The target was a bacterial replication protein, or possibly one domain of it. The binding site lay toward its C-terminal end, where helices and loops presented a mixture of nonpolar and charged side chains.

Target sequence: MENNKRVDTRSKTWNILVYPESALTNWKQKLVEEGIFFVCSPLHDKDHLETGELVKPHWHVLLCFTSNKTYQQALEVSQMINGTIPERAKSTGGSIRYMIHIDSPDKYQYKKSDIEVYGNIDIEQYFRISSTDRYELVREMITFI

Starting binder sequence: DERYERLKRLIKKQYFLVKSYYPDFKILDKVFDQIMETLEEIREGKGDEKELKKDLFKLFIEFLEMIFNPEIAFKFN

In silico complex, binder last:
Amino acid sequence: MENNKRVDTRSKTWNILVYPESALTNWKQKLVEEGIFFVCSPLHDKDHLETGELVKPHWHVLLCFTSNKTYQQALEVSQMINGTIPERAKSTGGSIRYMIHIDSPDKYQYKKSDIEVYGNIDIEQYFRISSTDRYELVREMITFI
Amino acid sequence: DERYERLKRLIKKQYFLVKSYYPDFKILDKVFDQIMETLEEIREGKGDEKELKKDLFKLFIEFLEMIFNPEIAFKFN
Repeated sequence: MENNKRVDTRSKTWNILVYPESALTNWKQKLVEEGIFFVCSPLHDKDHLETGELVKPHWHVLLCFTSNKTYQQALEVSQMINGTIPERAKSTGGSIRYMIHIDSPDKYQYKKSDIEVYGNIDIEQYFRISSTDRYELVREMITFI
Repeated sequence: DERYERLKRLIKKQYFLVKSYYPDFKILDKVFDQIMETLEEIREGKGDEKELKKDLFKLFIEFLEMIFNPEIAFKFN
């Protein structure tokens, strides 16, 4: 079978990590001055490996471009602020929800109110309570009783 | 066992989601803590399981009321 379908590597949204130790001073302001919209997690300073070892403090940053960007274009933005190699976001909502570990209840839970939004980005839509999840809970409660 | 852990995970997920909107939801915190304590007592075989499950059922109803209508429930926090 001859299938040479190209995978589109461009995206409007890209995940990076920013470490306080290496970040450009005032890196958030730098992004704002460059006209780049982004969402920044609370500082993850309470994450632990399964071994119990503390994970180095970091921010999860979702770069939110107004048009599709290539990997290299996203990389240039990340390098401007000494961030990490960018990864194309699989899901904007999933990336933002991960910023506080809302879907990983066994991890430390950060506050949604500590998420910082830079730009005209509506994050509230990604935290709506799912009816499916609530009914699954009810079913499990009934089964347990 | 796996059933206990699955139920706890589902409860925690809904609890943390509501807390993301209402971080100072003291009544929800209290009910959540009581649910976790009661589940652990049942798992450990402490006390009367039948009575603990009756208590747990009441806690589940209270928890669900808050999860399904958090804006209203928070007003009475």

The binder was a 77-residue miniprotein that met the site with its first and third helices and a little of its second. Below, residues numbered 97 or higher belong to the target, and all others to the binder. Every structure and outcome came from computational prediction, and none from experiment. Each round altered the running best, initially the starting design, and was compared with it.

## Round 1: position 10

The first change was L to K at position 10, where leucine lay against the target's E136, L137 and E140. Our model estimated that binding hardly changed, and the starting design was kept. Lysine touched only E140 and formed no salt bridge. Its charge may have suited the acidic surroundings enough to offset the lost packing.

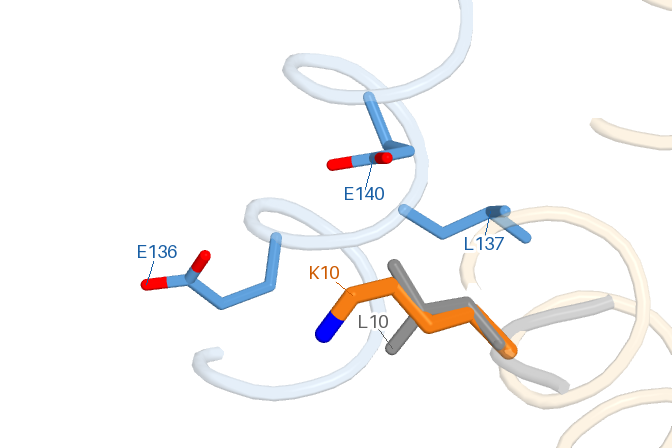
L to K at position 10 beside E136, L137 and E140, with the old side chain gray, the new one orange and target residues blue. The close-ups each come from a single predicted structure, whose polar contacts are dashed; the description keeps to bonds found in a majority of the models.

## Round 2: position 57

This round changed F to L at position 57, in the third helix, where the ring rested on I145. There was reason to expect binding neither stronger nor weaker, so the change was set aside. Leucine only grazed I145, suggesting that this contact contributed little.

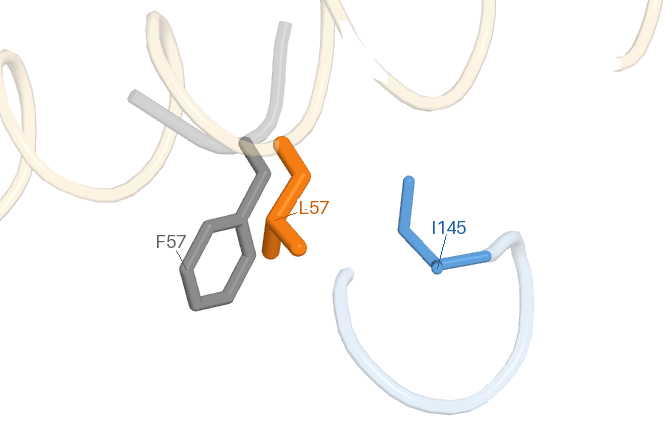
F to L at position 57, with the target's I145.

## Round 3: positions 5 and 21

Two changes came together: E to R at position 5 and Y to M at position 21. E5 had no lasting target contact, while Y21 touched K112 and F127 and hydrogen-bonded to the backbone of E124. Swapping in the pair was predicted to give a stronger binder, which became the running best.

R5 also stayed clear of the target, and M21 settled against I129. Elsewhere, R9 gained a salt bridge to D106 and K13 lost one to D103. Nonpolar packing or the more positive overall charge might have helped, but neither change was tested alone.

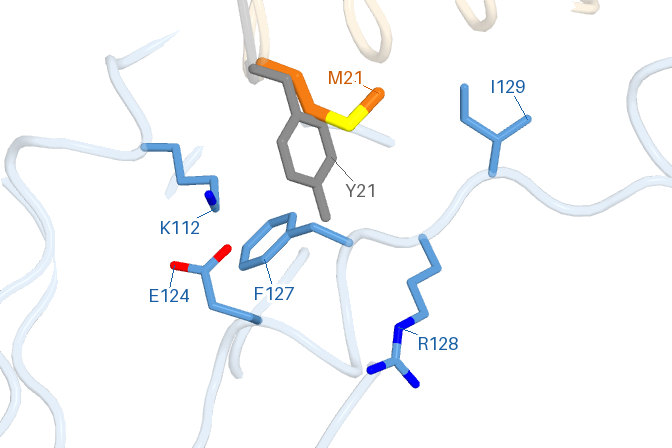
Y to M at position 21, with the target's K112, E124, F127, R128 and I129.

## Round 4: position 16

Next came F to R at position 16, whose ring lay on P105 and Q109 in a target loop. Our model estimated that binding diminished sharply, and the change was dropped. The variant could not be placed reliably on the target. Aromatic rings stack well on proline, and a flexible, charged arginine probably could not fill that role.

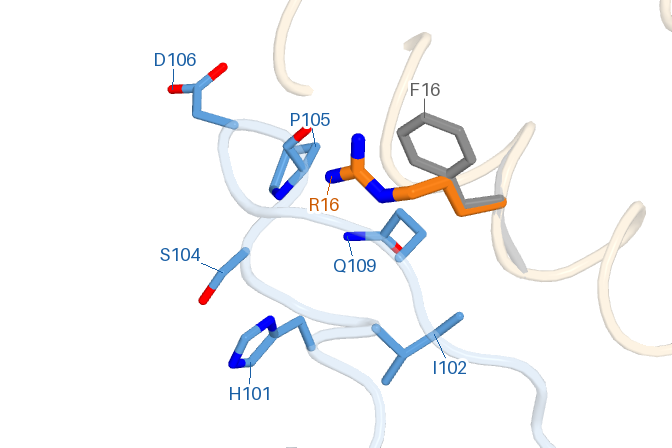
F to R at position 16, overlaid on the earlier design's pose, with target residues including I102, P105, D106 and Q109.

## Round 5: position 17

This round changed L to K at position 17, where leucine contacted I102 and I129. There was reason to expect weaker binding, and the running best stood. Lysine kept both contacts and added salt bridges to D103 and D133, while M21 lost touch with I129. The new bridges perhaps failed to repay the cost of taking a charge out of water.

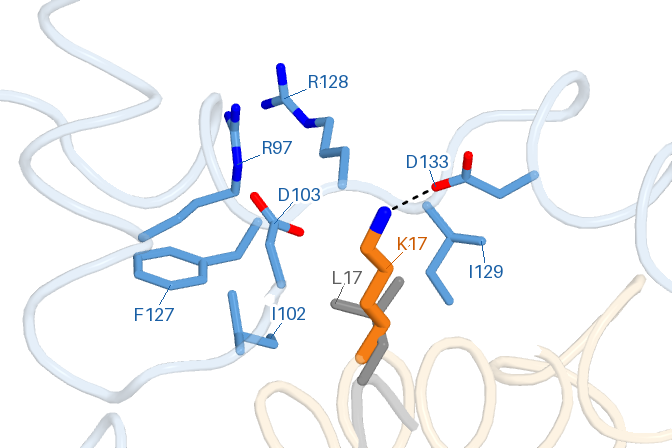
L to K at position 17, with target residues including I102, D103, I129 and D133.

## Round 6: position 17

The same leucine, between I102 and I129, underwent a different change, L to E at position 17. Swapping in glutamate was predicted to leave a weaker binder, so leucine stayed. E17 formed a salt bridge with R97 but lost I129 and sat near the like charges of D103 and D133. Repulsion and reduced packing probably outweighed the bridge.

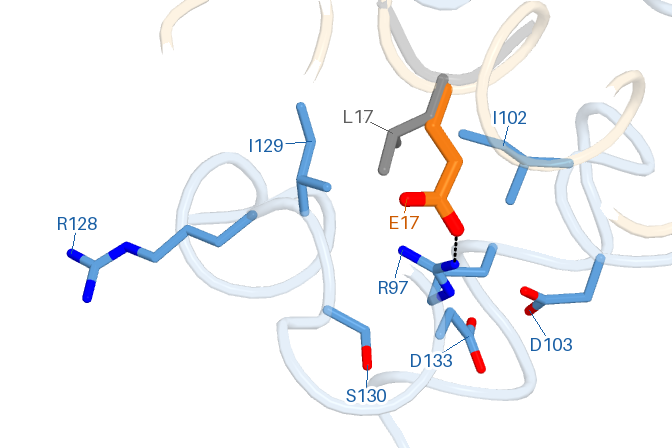
L to E at position 17, with target residues including R97, I102, D103, I129 and D133.

## Round 7: position 16

The change F to V at position 16 replaced the ring lying on P105 and Q109. Our model estimated that this greatly diminished binding, and it was discarded. As with arginine, no dependable bound arrangement emerged. Since valine is nonpolar but small, the loop seemed to need a broad, flat surface as well as hydrophobicity.

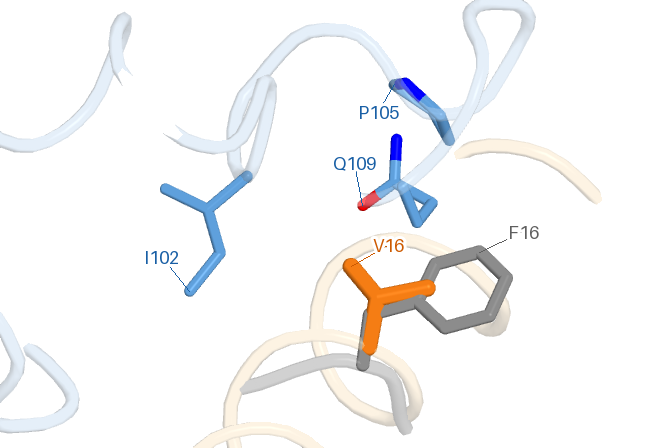
F to V at position 16, with the target's I102, P105 and Q109.

## Round 8: position 14

This round changed Q to T at position 14, where glutamine touched L137. There was reason to expect stronger binding, and the variant became the running best. Threonine contacted both I129 and L137. F16 also reached I102, F63 reached M141, and K13 regained its bridge to D103. The shorter, methyl-bearing side chain may have let the helices seat more closely.

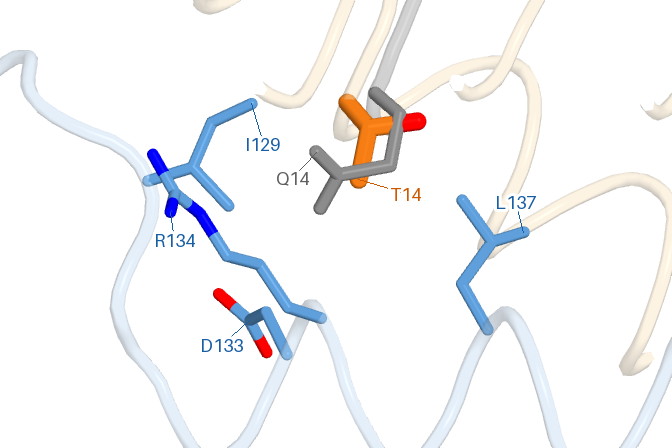
Q to T at position 14, with the target's I129, D133, R134 and L137.

## Round 9: position 3

Near the binder's N terminus, R to Q at position 3 replaced an arginine that leaned on T143. Swapping in glutamine was predicted to leave an about equally good binder, and arginine was retained. Q3 merely brushed E140 and T143, so this edge position probably carried little of the interface.

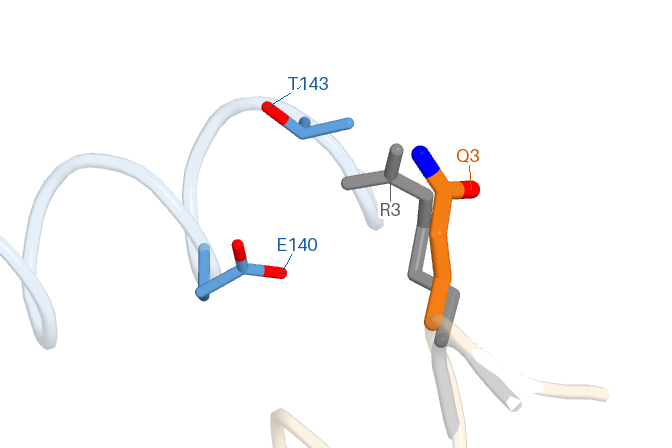
R to Q at position 3, with the target's E140 and T143.

## Round 10: position 17

Next was L to R at position 17, where leucine now touched I102, F127 and I129. Our model estimated little change in binding, and the running best stood. Arginine preserved those contacts, bridged to D103 and D133, and hydrogen-bonded to the backbone of R128. However, it crowded the like-charged R97, and K13 lost its bridge to D103. Gains and costs apparently balanced.

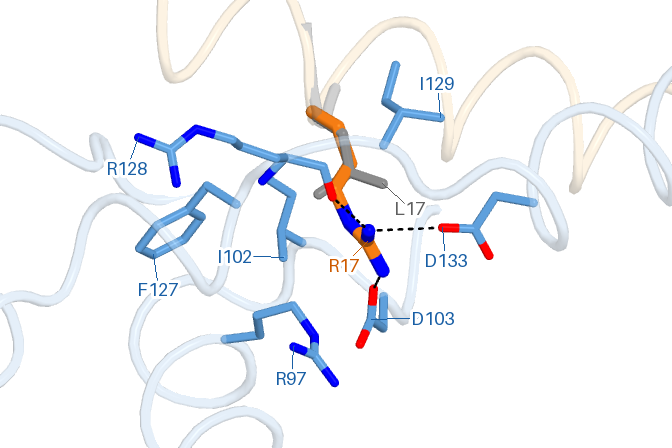
L to R at position 17, with the target's R97, I102, D103, F127, R128, I129 and D133.

## Round 11: position 9

This round changed R to F at position 9. The arginine had rested on P105 and formed a salt bridge with D106. There was reason to expect stronger binding, and the change was carried forward. F9 gave up the bridge but kept P105, which F16 also contacted. A ring against proline was plausibly worth more than an exposed ion pair.

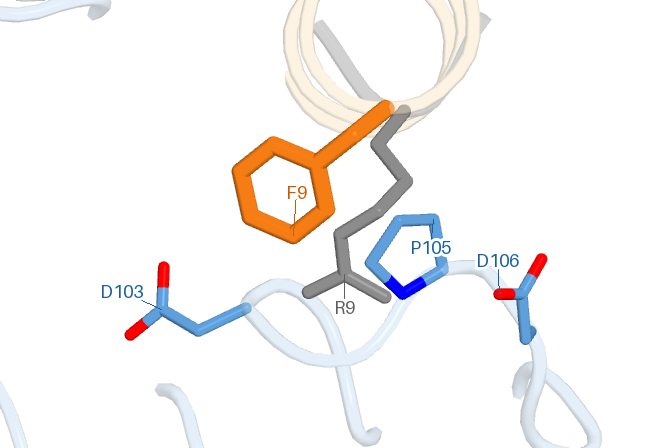
R to F at position 9, with the target's D103, P105 and D106.

## Round 12: positions 7 and 10

Two changes were combined, L to Q at position 7 and L to Q at position 10. L7 had contacted E140, M141 and F144, and L10 had contacted E136, L137 and E140. Swapping in both glutamines was predicted to leave a much weaker binder, and neither was kept.

Most contacts persisted, but Q7 and the nearby I11 both lost M141. Polar amides probably suited this helix's nonpolar face poorly. Position 10 had tolerated lysine, which cast suspicion on position 7, although the pair could not be separated.

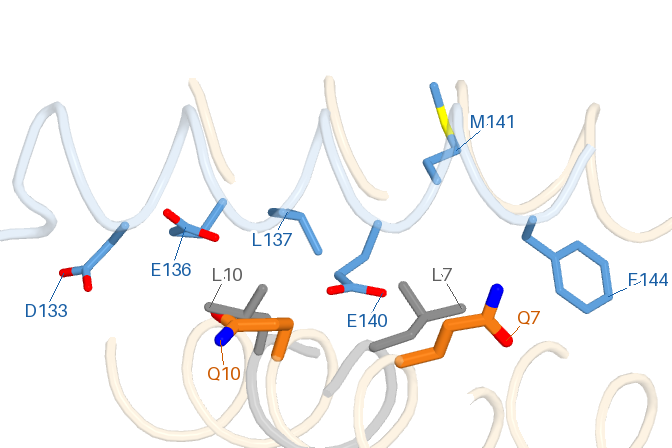
L to Q at positions 7 and 10, with the target's D133, E136, L137, E140, M141 and F144.

## Round 13: position 14

The change T to Q at position 14 restored the original residue in place of a threonine touching I129 and L137. Our model estimated that binding fell steeply, so threonine remained. Glutamine contacted only L137, while F16 lost I102 and F63 lost M141. This mirrored round 8 and supported the inference that a compact residue here improved neighboring packing.

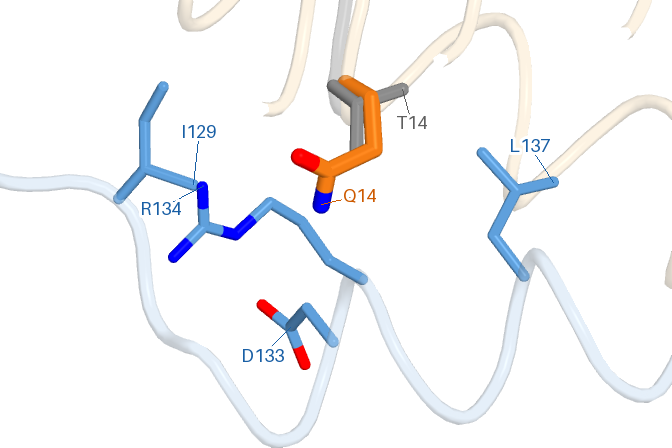
T to Q at position 14, with the target's I129, D133, R134 and L137.

## Round 14: position 68

In the third helix, F to W at position 68 enlarged a ring lying against R134 and V138. There was reason to expect about the same binding, and phenylalanine stayed. Tryptophan kept both contacts, added Y135 and made a backbone hydrogen bond with R134. The contacts did not explain why this brought no gain.

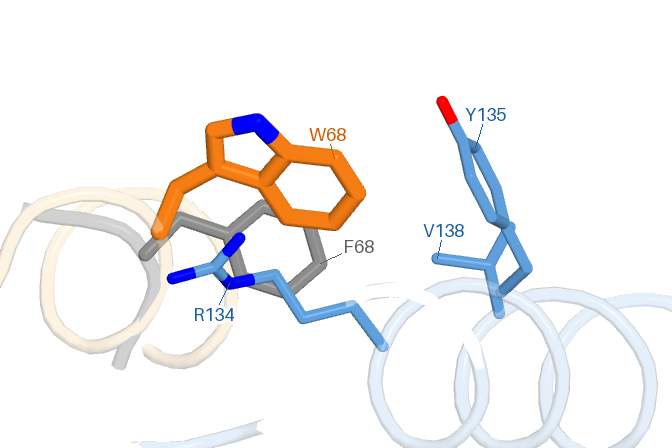
F to W at position 68, with the target's R134, Y135 and V138.

## Round 15: position 57

This round changed F to S at position 57, where the ring now only skimmed I145. Swapping in serine was predicted to leave binding much as it was, and the change was not adopted. Serine's contact was just as faint. Together with round 2, this suggested that side-chain size mattered little here.

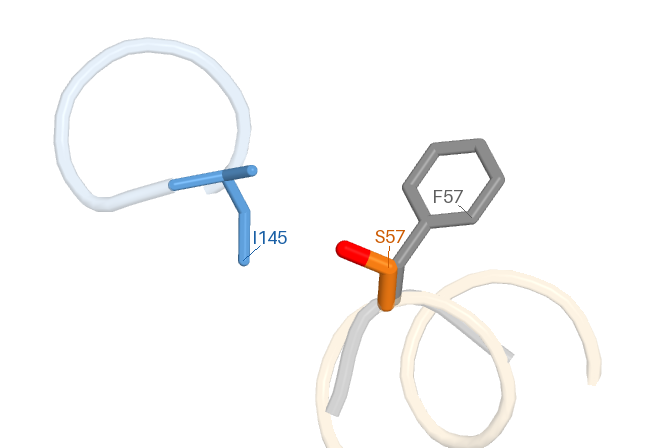
F to S at position 57, with the target's I145.

## Round 16: position 17

Next came L to F at position 17, where leucine sat among I102, F127 and I129. Our model estimated that this boosted binding, making the variant the running best. The ring held those contacts and extended to R97 and R128. It probably filled the space more fully than leucine, without the cost of burying a charge.

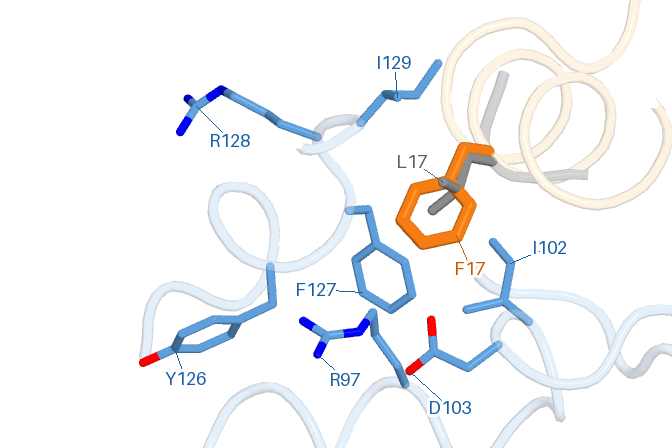
L to F at position 17, with target residues including R97, I102, F127, R128 and I129.

## Round 17: positions 60 and 68

This round combined F to L at position 60 with F to L at position 68. F60 had covered M141 and I145, and F68 had covered R134 and V138. There was reason to expect far weaker binding, so both rings were retained. L60 lost I145 and L68 lost V138. The smaller side chains probably left gaps along the third helix, though the loss could not be assigned to either alone.

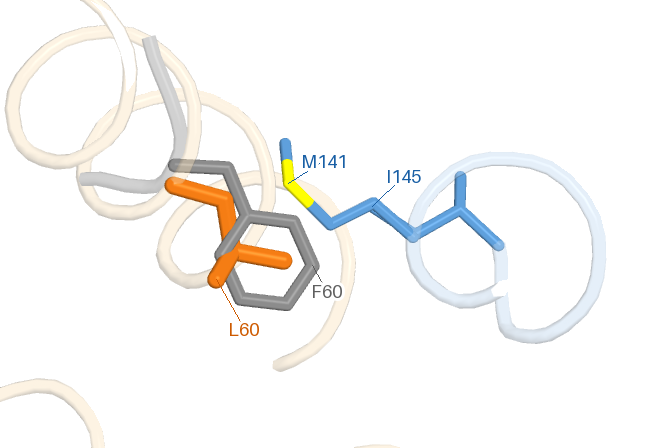
F to L at position 60, with the target's M141 and I145.

## Round 18: position 63

The change F to L at position 63 replaced a ring touching L137 and M141. Swapping in leucine was predicted to leave a comparable binder, and the running best stood. L63 scarcely reached M141, while I67 gained contact with R134. The ring appeared dispensable, perhaps because L64 contacted the same patch.

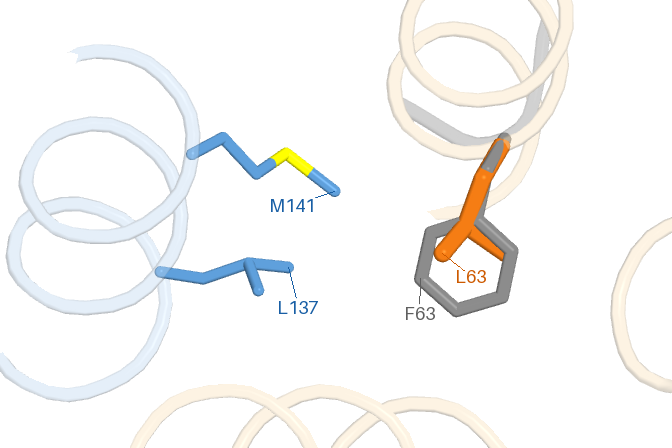
F to L at position 63, with the target's L137 and M141.

## Round 19: position 17

This round changed F to R at position 17, where the ring contacted R97, I102, F127, R128 and I129. Our model estimated that binding diminished greatly, and phenylalanine stayed. Arginine again bridged to D103 and D133 and bonded to the R128 backbone, but it lay near the positive R97, and K13 again lost D103. Polar contacts that had roughly matched leucine apparently could not match an aromatic ring.

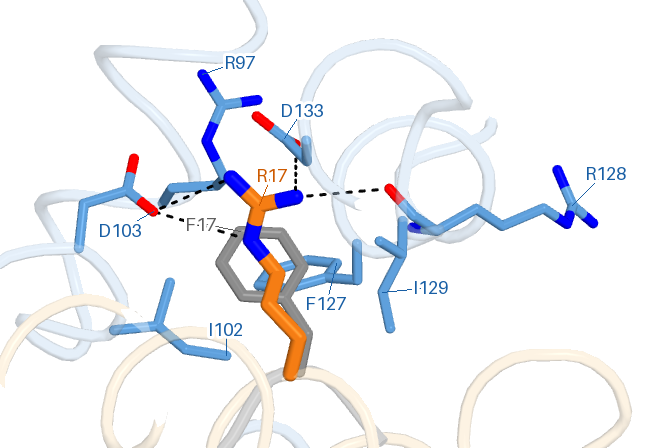
F to R at position 17, with the target's R97, I102, D103, F127, R128, I129 and D133.

## The resulting design

The best design overall came from round 16. It carried E to R at position 5, R to F at position 9, Q to T at position 14, L to F at position 17 and Y to M at position 21. It was predicted to bind far better than the starting design, with a confidently modelled interface.

Final binder sequence: DERYRRLKFLIKKTYFFVKSMYPDFKILDKVFDQIMETLEEIREGKGDEKELKKDLFKLFIEFLEMIFNPEIAFKFN

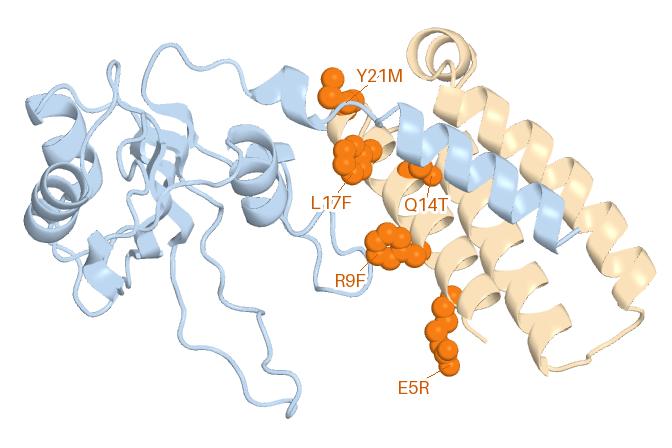
The whole final complex, with the target pale blue, the binder pale orange and side chains that differ from the start as orange spheres.

## What the target wanted

The predictions favored aromatic rings against the target's loops: F9 and F16 on P105, and F17 among I102, F127 and I129. Position 16 accepted neither arginine nor valine. At position 17, lysine and glutamate fell below leucine and arginine only equalled it, despite their salt bridges. Position 14, between I129 and L137, favored compact threonine over glutamine.

Along the target's helical face, from R134 to F144 and on to I145, the predictions favored retaining nonpolar L7 and L10 and aromatic F60 and F68, with evidence of loss coming only from paired changes. Positions 3, 57 and 63 tolerated the substitutions tried. Charged R6, K12 and K13 paired with acidic target residues but were never varied. The main things to avoid were losing the rings at positions 16 and 17, shrinking those at 60 and 68 together, and trading close nonpolar packing for polar contacts.